User: The target is the protein with UniProt accession O27280.

Target sequence: MDSMNVPEVLEIKRIVEESESVKTFIFSWDFRREVRPGQFVMVWDFRDEKPMSVSLIDPVRSEIGISIRRVGEFTDRVHGLSEGDLLGIRGPYGRGFELMGRDILLVGGGIGMAPLAALADEATARGMRVDALVAARTADELLFLDRLEAAGVNISTCTDDGSCGFKGFAHERLLTLEENHDMAAVCGPEPMMFQVMRILDERDVPAQLSLERYMKCAVGICGQCCLDDTGFRVCAEGPVFWSQELSRVREFGRYRRDPAGRRVPW

Starting antibody Fv, numbered sequentially along each chain: VH: QVQLQQSGPGLVKPSQTLSLTCAISGDSVSSDSAAWNWIRQSPSRGLEWLGRTYYTSKWYNDYAVSVKSRITINPDTSKNQFSLQLNSVTPEDTAVYYCAREYPGDLYGMDVWGQGTLVTVSS VL: QSVLTQPPSASGTPGQRVTISCSGSSSNIGSYYVYWYQQLPGTAPKLLIYGNNQRPSGVPDRFSGSKSGTSASLAITGLQAEDEADYYCQSYDSSLSGYVFGGGTKLTVL

Predicted structure:
Amino acid sequence: MDSMNVPEVLEIKRIVEESESVKTFIFSWDFRREVRPGQFVMVWDFRDEKPMSVSLIDPVRSEIGISIRRVGEFTDRVHGLSEGDLLGIRGPYGRGFELMGRDILLVGGGIGMAPLAALADEATARGMRVDALVAARTADELLFLDRLEAAGVNISTCTDDGSCGFKGFAHERLLTLEENHDMAAVCGPEPMMFQVMRILDERDVPAQLSLERYMKCAVGICGQCCLDDTGFRVCAEGPVFWSQELSRVREFGRYRRDPAGRRVPW
Amino acid sequence: QVQLQQSGPGLVKPSQTLSLTCAISGDSVSSDSAAWNWIRQSPSRGLEWLGRTYYTSKWYNDYAVSVKSRITINPDTSKNQFSLQLNSVTPEDTAVYYCAREYPGDLYGMDVWGQGTLVTVSS
Amino acid sequence: QSVLTQPPSASGTPGQRVTISCSGSSSNIGSYYVYWYQQLPGTAPKLLIYGNNQRPSGVPDRFSGSKSGTSASLAITGLQAEDEADYYCQSYDSSLSGYVFGGGTKLTVL
């Protein structure tokens, strides 16, 4: 087994509370090893292991950050940790986002803004113009607004309940925005991504979307992360896919699979 | 404008110590955003990384395994320079030696190089 | 033999496109950033590409880098006489715990 497939035990250097339900855990990282926005790591709490997107890539401080939403037993345990506590990290894995052109649109829903915040930092550092549509159910769940503003990102917000910005869904707000982007990057709830992808495809905007699936090995061996129809492995050929790749996948945006492999409607 | 100026003898006898110095202008050897490298180049081995020194909360060194038992790289903050010592040299250590600045924090690689010093190891 | 493998030479005519390959393994190019350096005769190497595919300020956009799997590539379009130089790829190697360079490619502009 390659040494990169064994968790390295790292000390939590710093914890940032992004919202009531989201924390960013920061670790020291040797940046001679490539890390790209949109890649993920497997986080091991010494009982269980789950994939998490990299949300901060800071070579200047030699730090990576991993943003984790509290949604269940594993994430509850991780949220209970303090600075100085240990976690296992293996990776990074997967295909990250590719930047092209001069103007990029980011569309993020909830915790899906985490990998897009890392991409925004890279895009602005390259001198690209970055527009971000940040979506959530309510204002308190909008993530990374101050960080994006400090990076010079042009922010539009939407909330389901209208407590901040446009009242409605991300794809509804998108219909009211400028159409002149060289590319888009999308991450969030899969139904949102499906609707956003359809609009971007109609506008001929190249789009990359980041998918979430159940993962075990993270290196393409076990097959647990495969997409229906194509056999693409999210951990190896993704998690970031071009919209053209996903247009051949009937599952995308229509149903999901639980850990036992059963179809469950969105 | 960052410049690296190398100095040191160009002829060293076998079994003795090769010593070179790299003076830095326009930057600080103790900058927490930079690492200071030595690389050599020979016709038989091409470009070969030897090691680096850098400061964060304290000084660190990384050395290539092939020379780790013989190499020392030292910063000198008072003179704003860093040195290479390579002990017990043989004719196979004959090469052009370069110092170089690296920006690991910006992932820039080795963006500024010294002029190079040909060191011949010969009796 | 160099840890990273490059063709020893390449050639092209002015205005043409030339590609220089750099082949490695999972312990280097497969997991670590790739850099490219240009070395003009009698001079020190100069950083040409960093982070797989990015150009420092002052490097023309006719130079581009790419990476796929354990291999990397430098492309030069609109070839000019001044591009005649040696080109080296560089990465980190985890098994050697250090930086590694390719053997170099001598580019001749015909």

Model: All structures and binding effects here are predicted by computation rather than measured in a laboratory.

User: What does swapping heavy N to D at position 61 do?

Model: Heavy N61, in CDR-H2, has no known partner, because the starting antibody has no reliable placement on the target. The variant scores just as poorly. It too remains unplaced, and the start stays the parent.

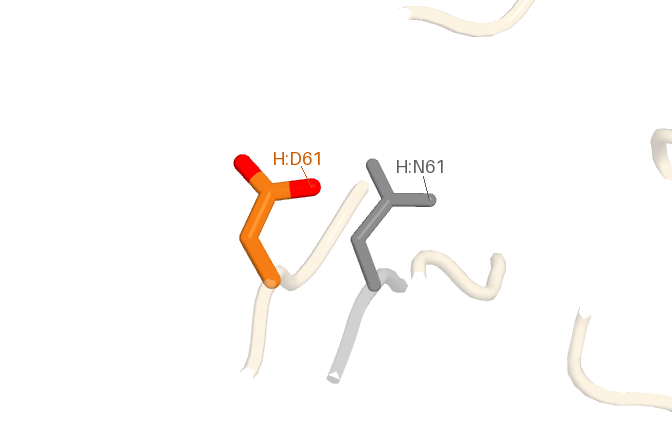
Heavy N to D at position 61, old side chain gray and new orange; target residues, blue in close-ups, are too distant to appear. Throughout, dashed lines are the polar contacts of just the one model drawn; the text goes by what most predictions agree on, which may be fewer bonds.

User: What about heavy D to E at position 62, light N to D at position 53 and light S to N at position 94?

Model: These lie in the heavy framework, CDR-L2 and CDR-L3, with no dependable contacts beforehand. The variant scores far above the parent and replaces it. Heavy E62 and light D53 form salt bridges with target R32 and R126, respectively, and light N94 hydrogen-bonds to target S3. Pairing carboxylates with two separate arginines plausibly fixes the orientation, though the swaps share the credit.

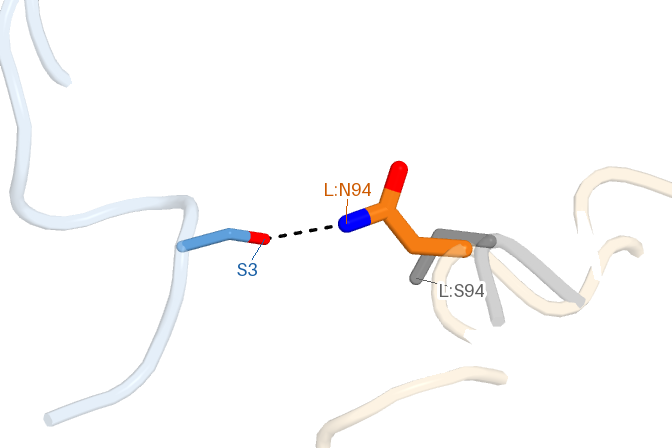
Light S to N at position 94, with target S3.

User: And light N to L at position 94?

Model: Light N94 hydrogen-bonds to target S3. Predicted binding hardly changes, so the parent stays. Leucine rests against S3 instead, and light Q54 gains contact with target R126. That hydrogen bond appears dispensable.

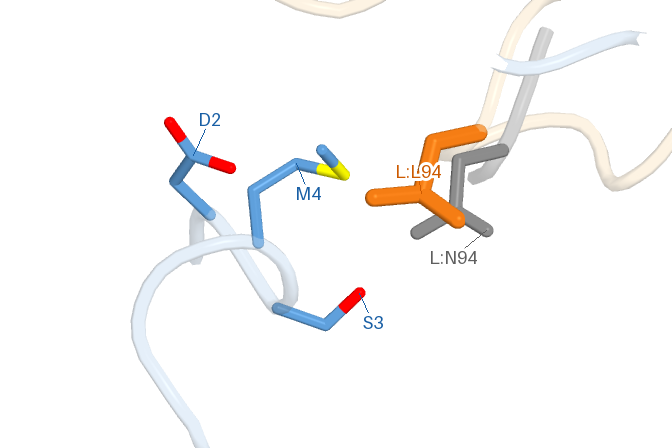
Light N to L at position 94, with target D2, S3 and M4.

User: How about heavy Y to I at position 108 with light S to Q at position 31?

Model: Heavy Y108, in CDR-H3, grazes target P59. Light S31, in CDR-L1, lies against target M4 and shares a backbone hydrogen bond with target E34. The variant scores level with the parent and is set aside.

Heavy I108 has no lasting contact, while light Q31 keeps the backbone bond, meets target S3 and hydrogen-bonds to target R33. Elsewhere, heavy G105 gains a backbone bond with target V60, but light Y33 leaves target F31. Such gains and losses may cancel.

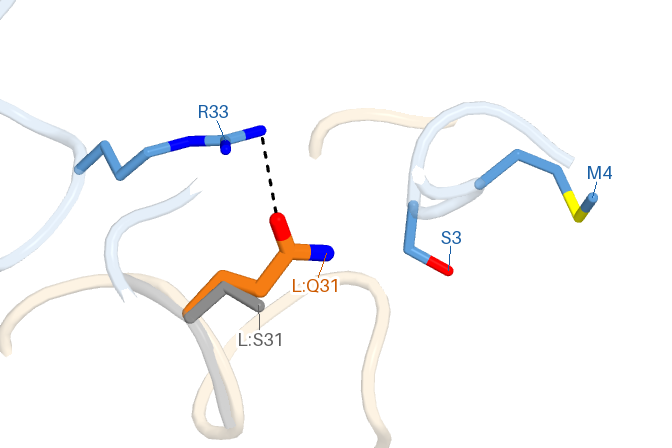
Light S to Q at position 31, with target S3, M4 and R33.

User: What comes of heavy E to D at position 62, heavy L to Y at position 107 and light N to D at position 94?

Model: Heavy E62 pairs with target R32, heavy L107 in CDR-H3 leans on target P59, and light N94 bonds to target S3. The combination is predicted to boost binding slightly and becomes the parent. The shorter heavy D62 scarcely reaches R32, light D94 keeps the S3 bond, and heavy Y107 sits on P59. Aromatic rings often stack well on proline, which may help, but that swap is not isolated.

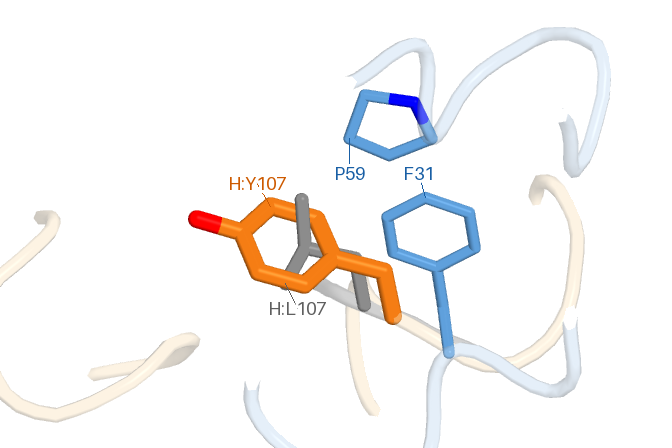
Heavy L to Y at position 107, with target F31 and P59.

User: What about light D to Q at position 53?

Model: Light D53 makes the salt bridge to target R126. This swap is predicted to diminish binding sharply, and the parent stays. The antibody no longer has a reliable placement. Glutamine is longer and neutral, which suggests that a short, negative side chain matters here.

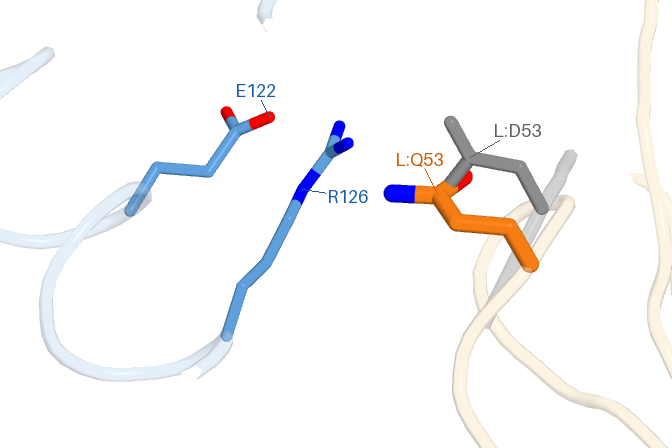
Light D to Q at position 53, with target E122 and R126.

User: And light Q to E at position 54 with light D to S at position 94?

Model: Light Q54, in CDR-L2, brushes target R126, and light D94 bonds to target S3. The variant scores far below the parent and is dropped. Its placement is too uncertain for contacts to explain why, but another acid near an arginine is evidently no guarantee of improvement.

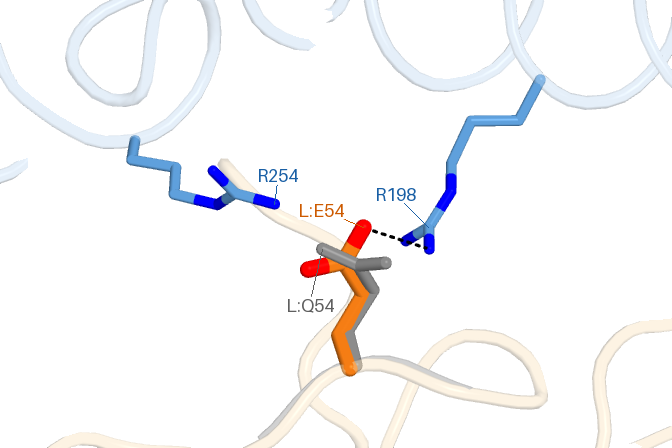
Light Q to E at position 54, the parent overlaid on the new pose, with target R198 and R254.

User: What if light D to S at position 94 comes with light S to N at position 31?

Model: Light D94 bonds to target S3, while light S31 contacts target M4 and the E34 backbone. This variant scores slightly above the parent and takes over. Light N31 keeps both contacts, and light S94 only skims target D2, so the gain has no obvious source. Since serine is tolerated here, light E54 is the likelier cause of the previous loss.

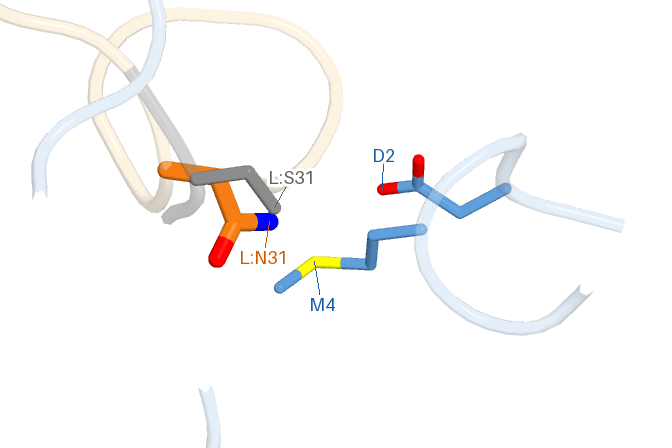
Light S to N at position 31, with target D2 and M4.

User: How do light N to S at position 31, D to N at position 53 and Q to W at position 54 fare together?

Model: Light N31 meets target M4 and E34, light D53 pairs with target R126, and light Q54 grazes that arginine. The swaps are predicted to diminish binding slightly and are not kept.

Light S31 retains only the backbone bond, light N53 trades the salt bridge for a hydrogen bond, and light W54 covers target A125 and R126. Heavy Y107 also reaches target F31. The added packing may partly offset the lost charge.

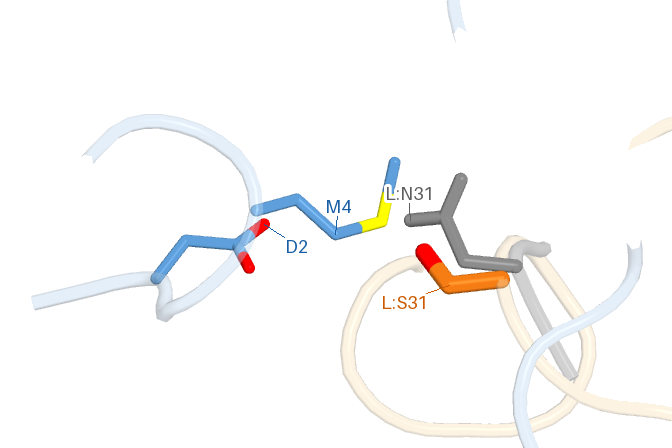
Light N to S at position 31, with target D2 and M4.

User: What about heavy Y to D at position 60 with light N to S at position 31?

Model: Heavy Y60, in CDR-H2, has no persistent target contact, and light N31 meets target M4 and E34. The pair scores above the parent and is carried forward. Heavy D60 also lacks a partner, and light S31 keeps just the backbone bond. The contacts do not explain the improvement.

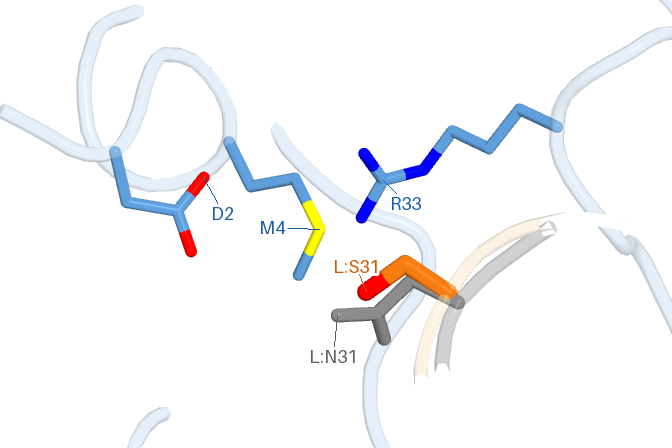
Light N to S at position 31, with target D2, M4 and R33.

User: And heavy D to Y at position 60, light S to D at position 31 and light D to E at position 53?

Model: Heavy D60 is unengaged, light S31 bonds to the target's E34 backbone, and light D53 pairs with target R126. The variant scores far below the parent, which stays.

Heavy Y60 remains unengaged, and light D31 keeps the backbone bond while touching target M4. Light E53 bridges to target R36 and R126 but also approaches target E122. Repulsion there may outweigh the extra salt bridge, although the other swaps, which replace both residues from the preceding gain, could also be responsible.

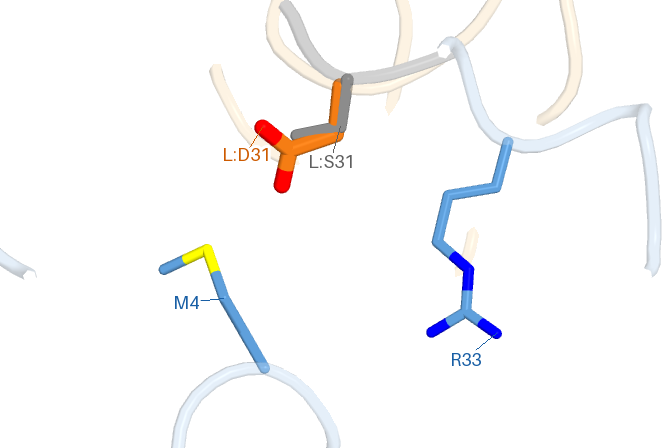
Light S to D at position 31, with target M4 and R33.

User: What happens with heavy G to L at position 105, heavy Y to V at position 107, light Y to E at position 33 and light Y to W at position 99?

Model: In CDR-H3, heavy G105 brushes target S62 and heavy Y107 rests on target P59. Light Y33, in CDR-L1, lies against target F31, R33 and E34 and hydrogen-bonds to the backbones of target R32 and V35. Light Y99, in CDR-L3, presses on R32.

The set is predicted to diminish binding greatly and is discarded. No trustworthy placement remains. Replacing the well-connected light Y33 with an acid beside target E34 is a plausible cause, but the four swaps cannot be separated.

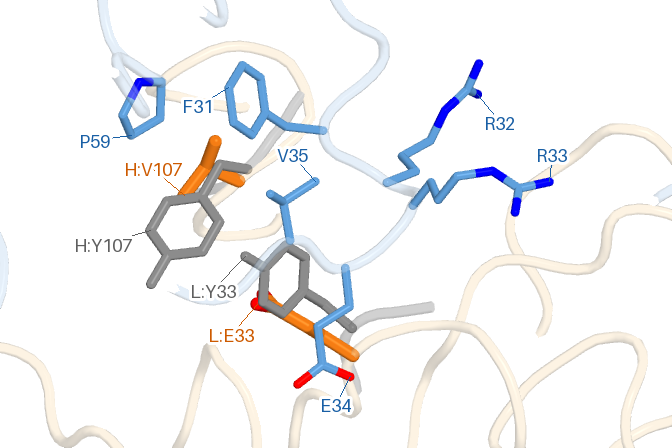
Light Y to E at position 33 and heavy Y to V at position 107, with target F31, R32, R33, E34, V35 and P59.

User: How about heavy P to F at position 104 and Y to V at position 107, plus light S to Q at position 31, Y to W at position 32 and Q to W at position 54?

Model: Heavy P104 grazes target P59, where heavy Y107 rests. Light S31 bonds to target E34, light Y32 lies along target R32 and R33, and light Q54 brushes target R126. Predicted binding is about unchanged, so the parent stays.

Heavy F104 makes only glancing contact and heavy V107 disengages, while heavy Y108 gains hydrogen bonds to target P59 and S62. Light Q31 adds target D2 and M4, light W32 keeps both arginines, and light W54 covers target A125 and R126. The interface seems to rearrange without net benefit.

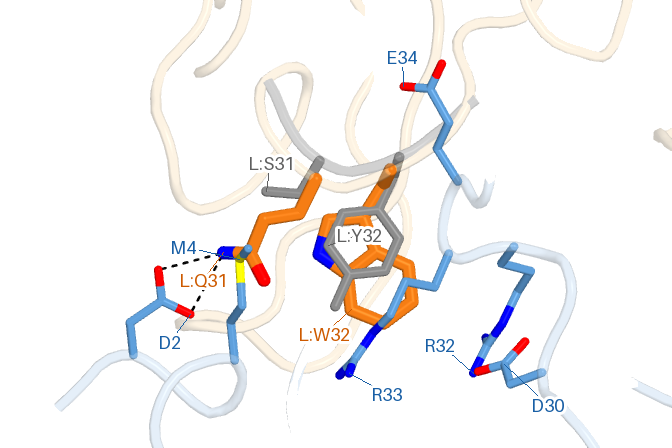
Light Y to W at position 32 and S to Q at position 31, with target D2, M4, D30, R32, R33 and E34.

User: What about heavy D to Y at position 60, D to E at position 62 and G to S at position 105, plus light Q to R at position 54 and S to N at position 94?

Model: Heavy D60 and light S94 have no stable partners. Heavy D62, heavy G105 and light Q54 only graze target R32, S62 and R126, respectively. Scoring slightly above the parent, this variant replaces it.

Heavy Y60 stays unengaged, heavy E62 restores the R32 salt bridge, and light N94 bonds to target S3. Heavy S105 and light R54 hydrogen-bond to the target backbone at P59 and A125, respectively. Light R54 also lies against R126, so repulsion may temper the benefit of these new bonds.

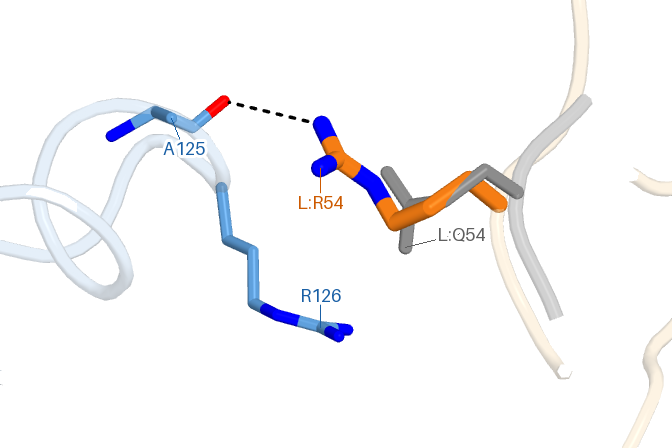
Light Q to R at position 54, with target A125 and R126.

User: And heavy Y to F at position 60?

Model: Heavy Y60 has no lasting target contact. The variant scores about level and is not adopted. Phenylalanine is equally unengaged, so the hydroxyl seems unimportant, although contacts shift elsewhere: heavy D106, for example, loses its salt bridge to target R32 and meets target F31.

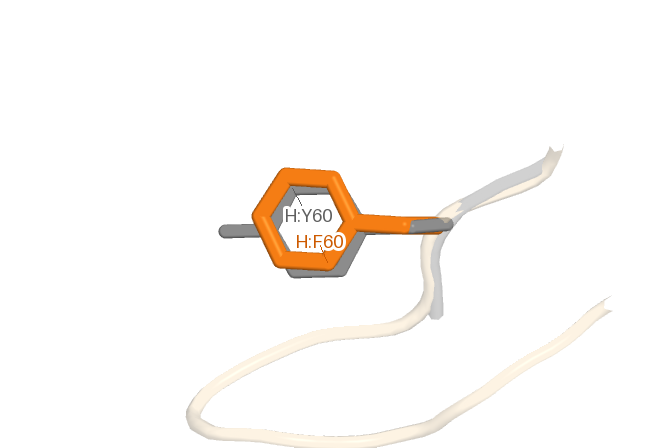
Heavy Y to F at position 60, with no target residue near enough to show.

User: What of heavy R to H at position 52 with heavy S to R at position 105?

Model: Heavy R52, in CDR-H2, sits near the similarly charged target R32, and heavy S105 bonds to the target's P59 backbone. The prediction barely moves, and the parent stays. Heavy H52 just brushes R32, while heavy R105 finds no steady partner. Reduced repulsion may balance the lost hydrogen bond.

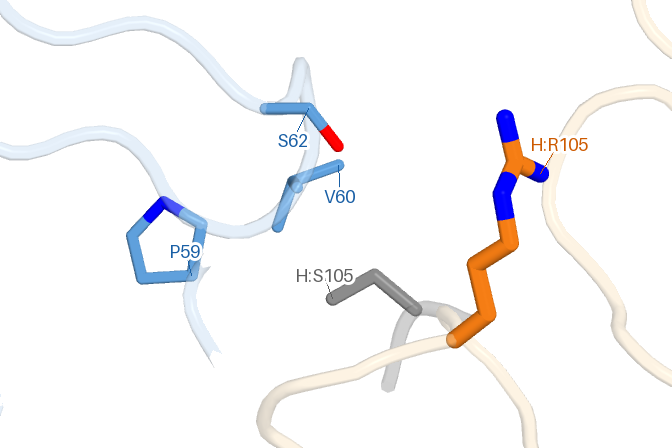
Heavy S to R at position 105, with target P59, V60 and S62.

User: And heavy S to R at position 105 with light Y to E at position 99?

Model: Heavy S105 bonds to target P59, and light Y99 presses on target R32. The pair is predicted to diminish binding severely and is dropped. The antibody loses its reliable placement. Because heavy R105 is tolerated alongside heavy H52, suspicion falls on light E99: this spot may need a ring against the arginine more than an opposite charge.

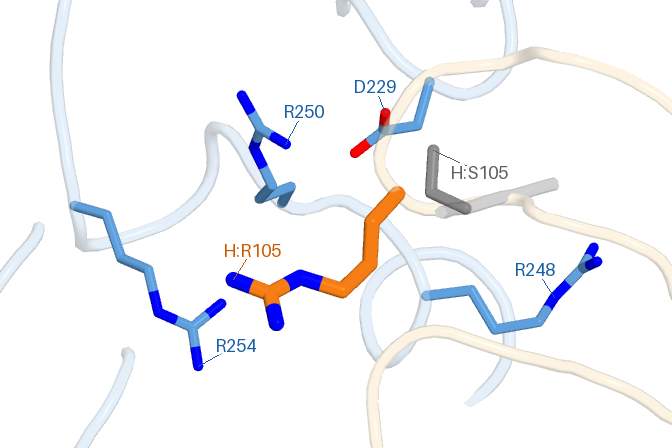
Heavy S to R at position 105, the parent overlaid on the new pose, with target D229, R248, R250 and R254.

User: Which design is best overall?

Model: The current parent, which scores far above the start and has a confidently predicted interface. Its new residues are heavy E62, S105 and Y107, and light D53, R54 and N94.

Its sequence: VH: QVQLQQSGPGLVKPSQTLSLTCAISGDSVSSDSAAWNWIRQSPSRGLEWLGRTYYTSKWYNEYAVSVKSRITINPDTSKNQFSLQLNSVTPEDTAVYYCAREYPSDYYGMDVWGQGTLVTVSS VL: QSVLTQPPSASGTPGQRVTISCSGSSSNIGSYYVYWYQQLPGTAPKLLIYGNDRRPSGVPDRFSGSKSGTSASLAITGLQAEDEADYYCQSYDNSLSGYVFGGGTKLTVL

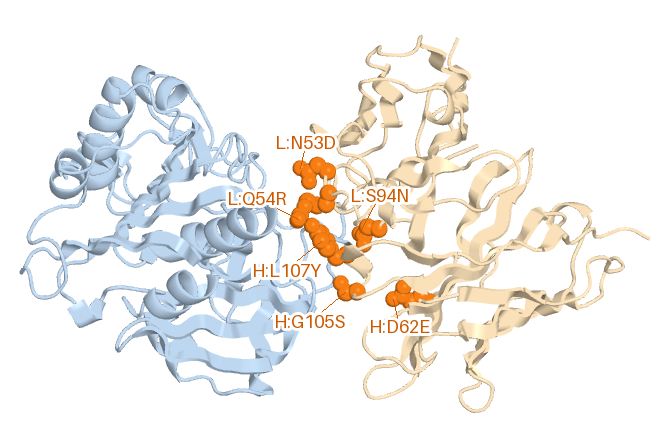
The whole final complex, target pale blue and antibody pale orange, with side chains that differ from the start as orange spheres.

User: What does this target want from a binder?

Model: The predictions favor a short acid at light 53 facing target R126, the preference best supported by a single swap. They also favor aromatic rings at light 32, 33, 92 and 99 around the target loop from F31 to V35. Heavy E62 and D106 pair with target R32, while light N52 and K67 engage target E34. At target P59 and V60, the best design offers heavy Y107, Y108 and a small hydrogen-bonding S105, though this patch tolerates change, as do light 31 and 94.

Avoid glutamine at light 53, and be wary of glutamate at light 33, 53, 54 or 99. Each glutamate appears in a large predicted loss, though always alongside other swaps. Despite this site's many arginines, acids seem to help only where their reach and neighbors suit them.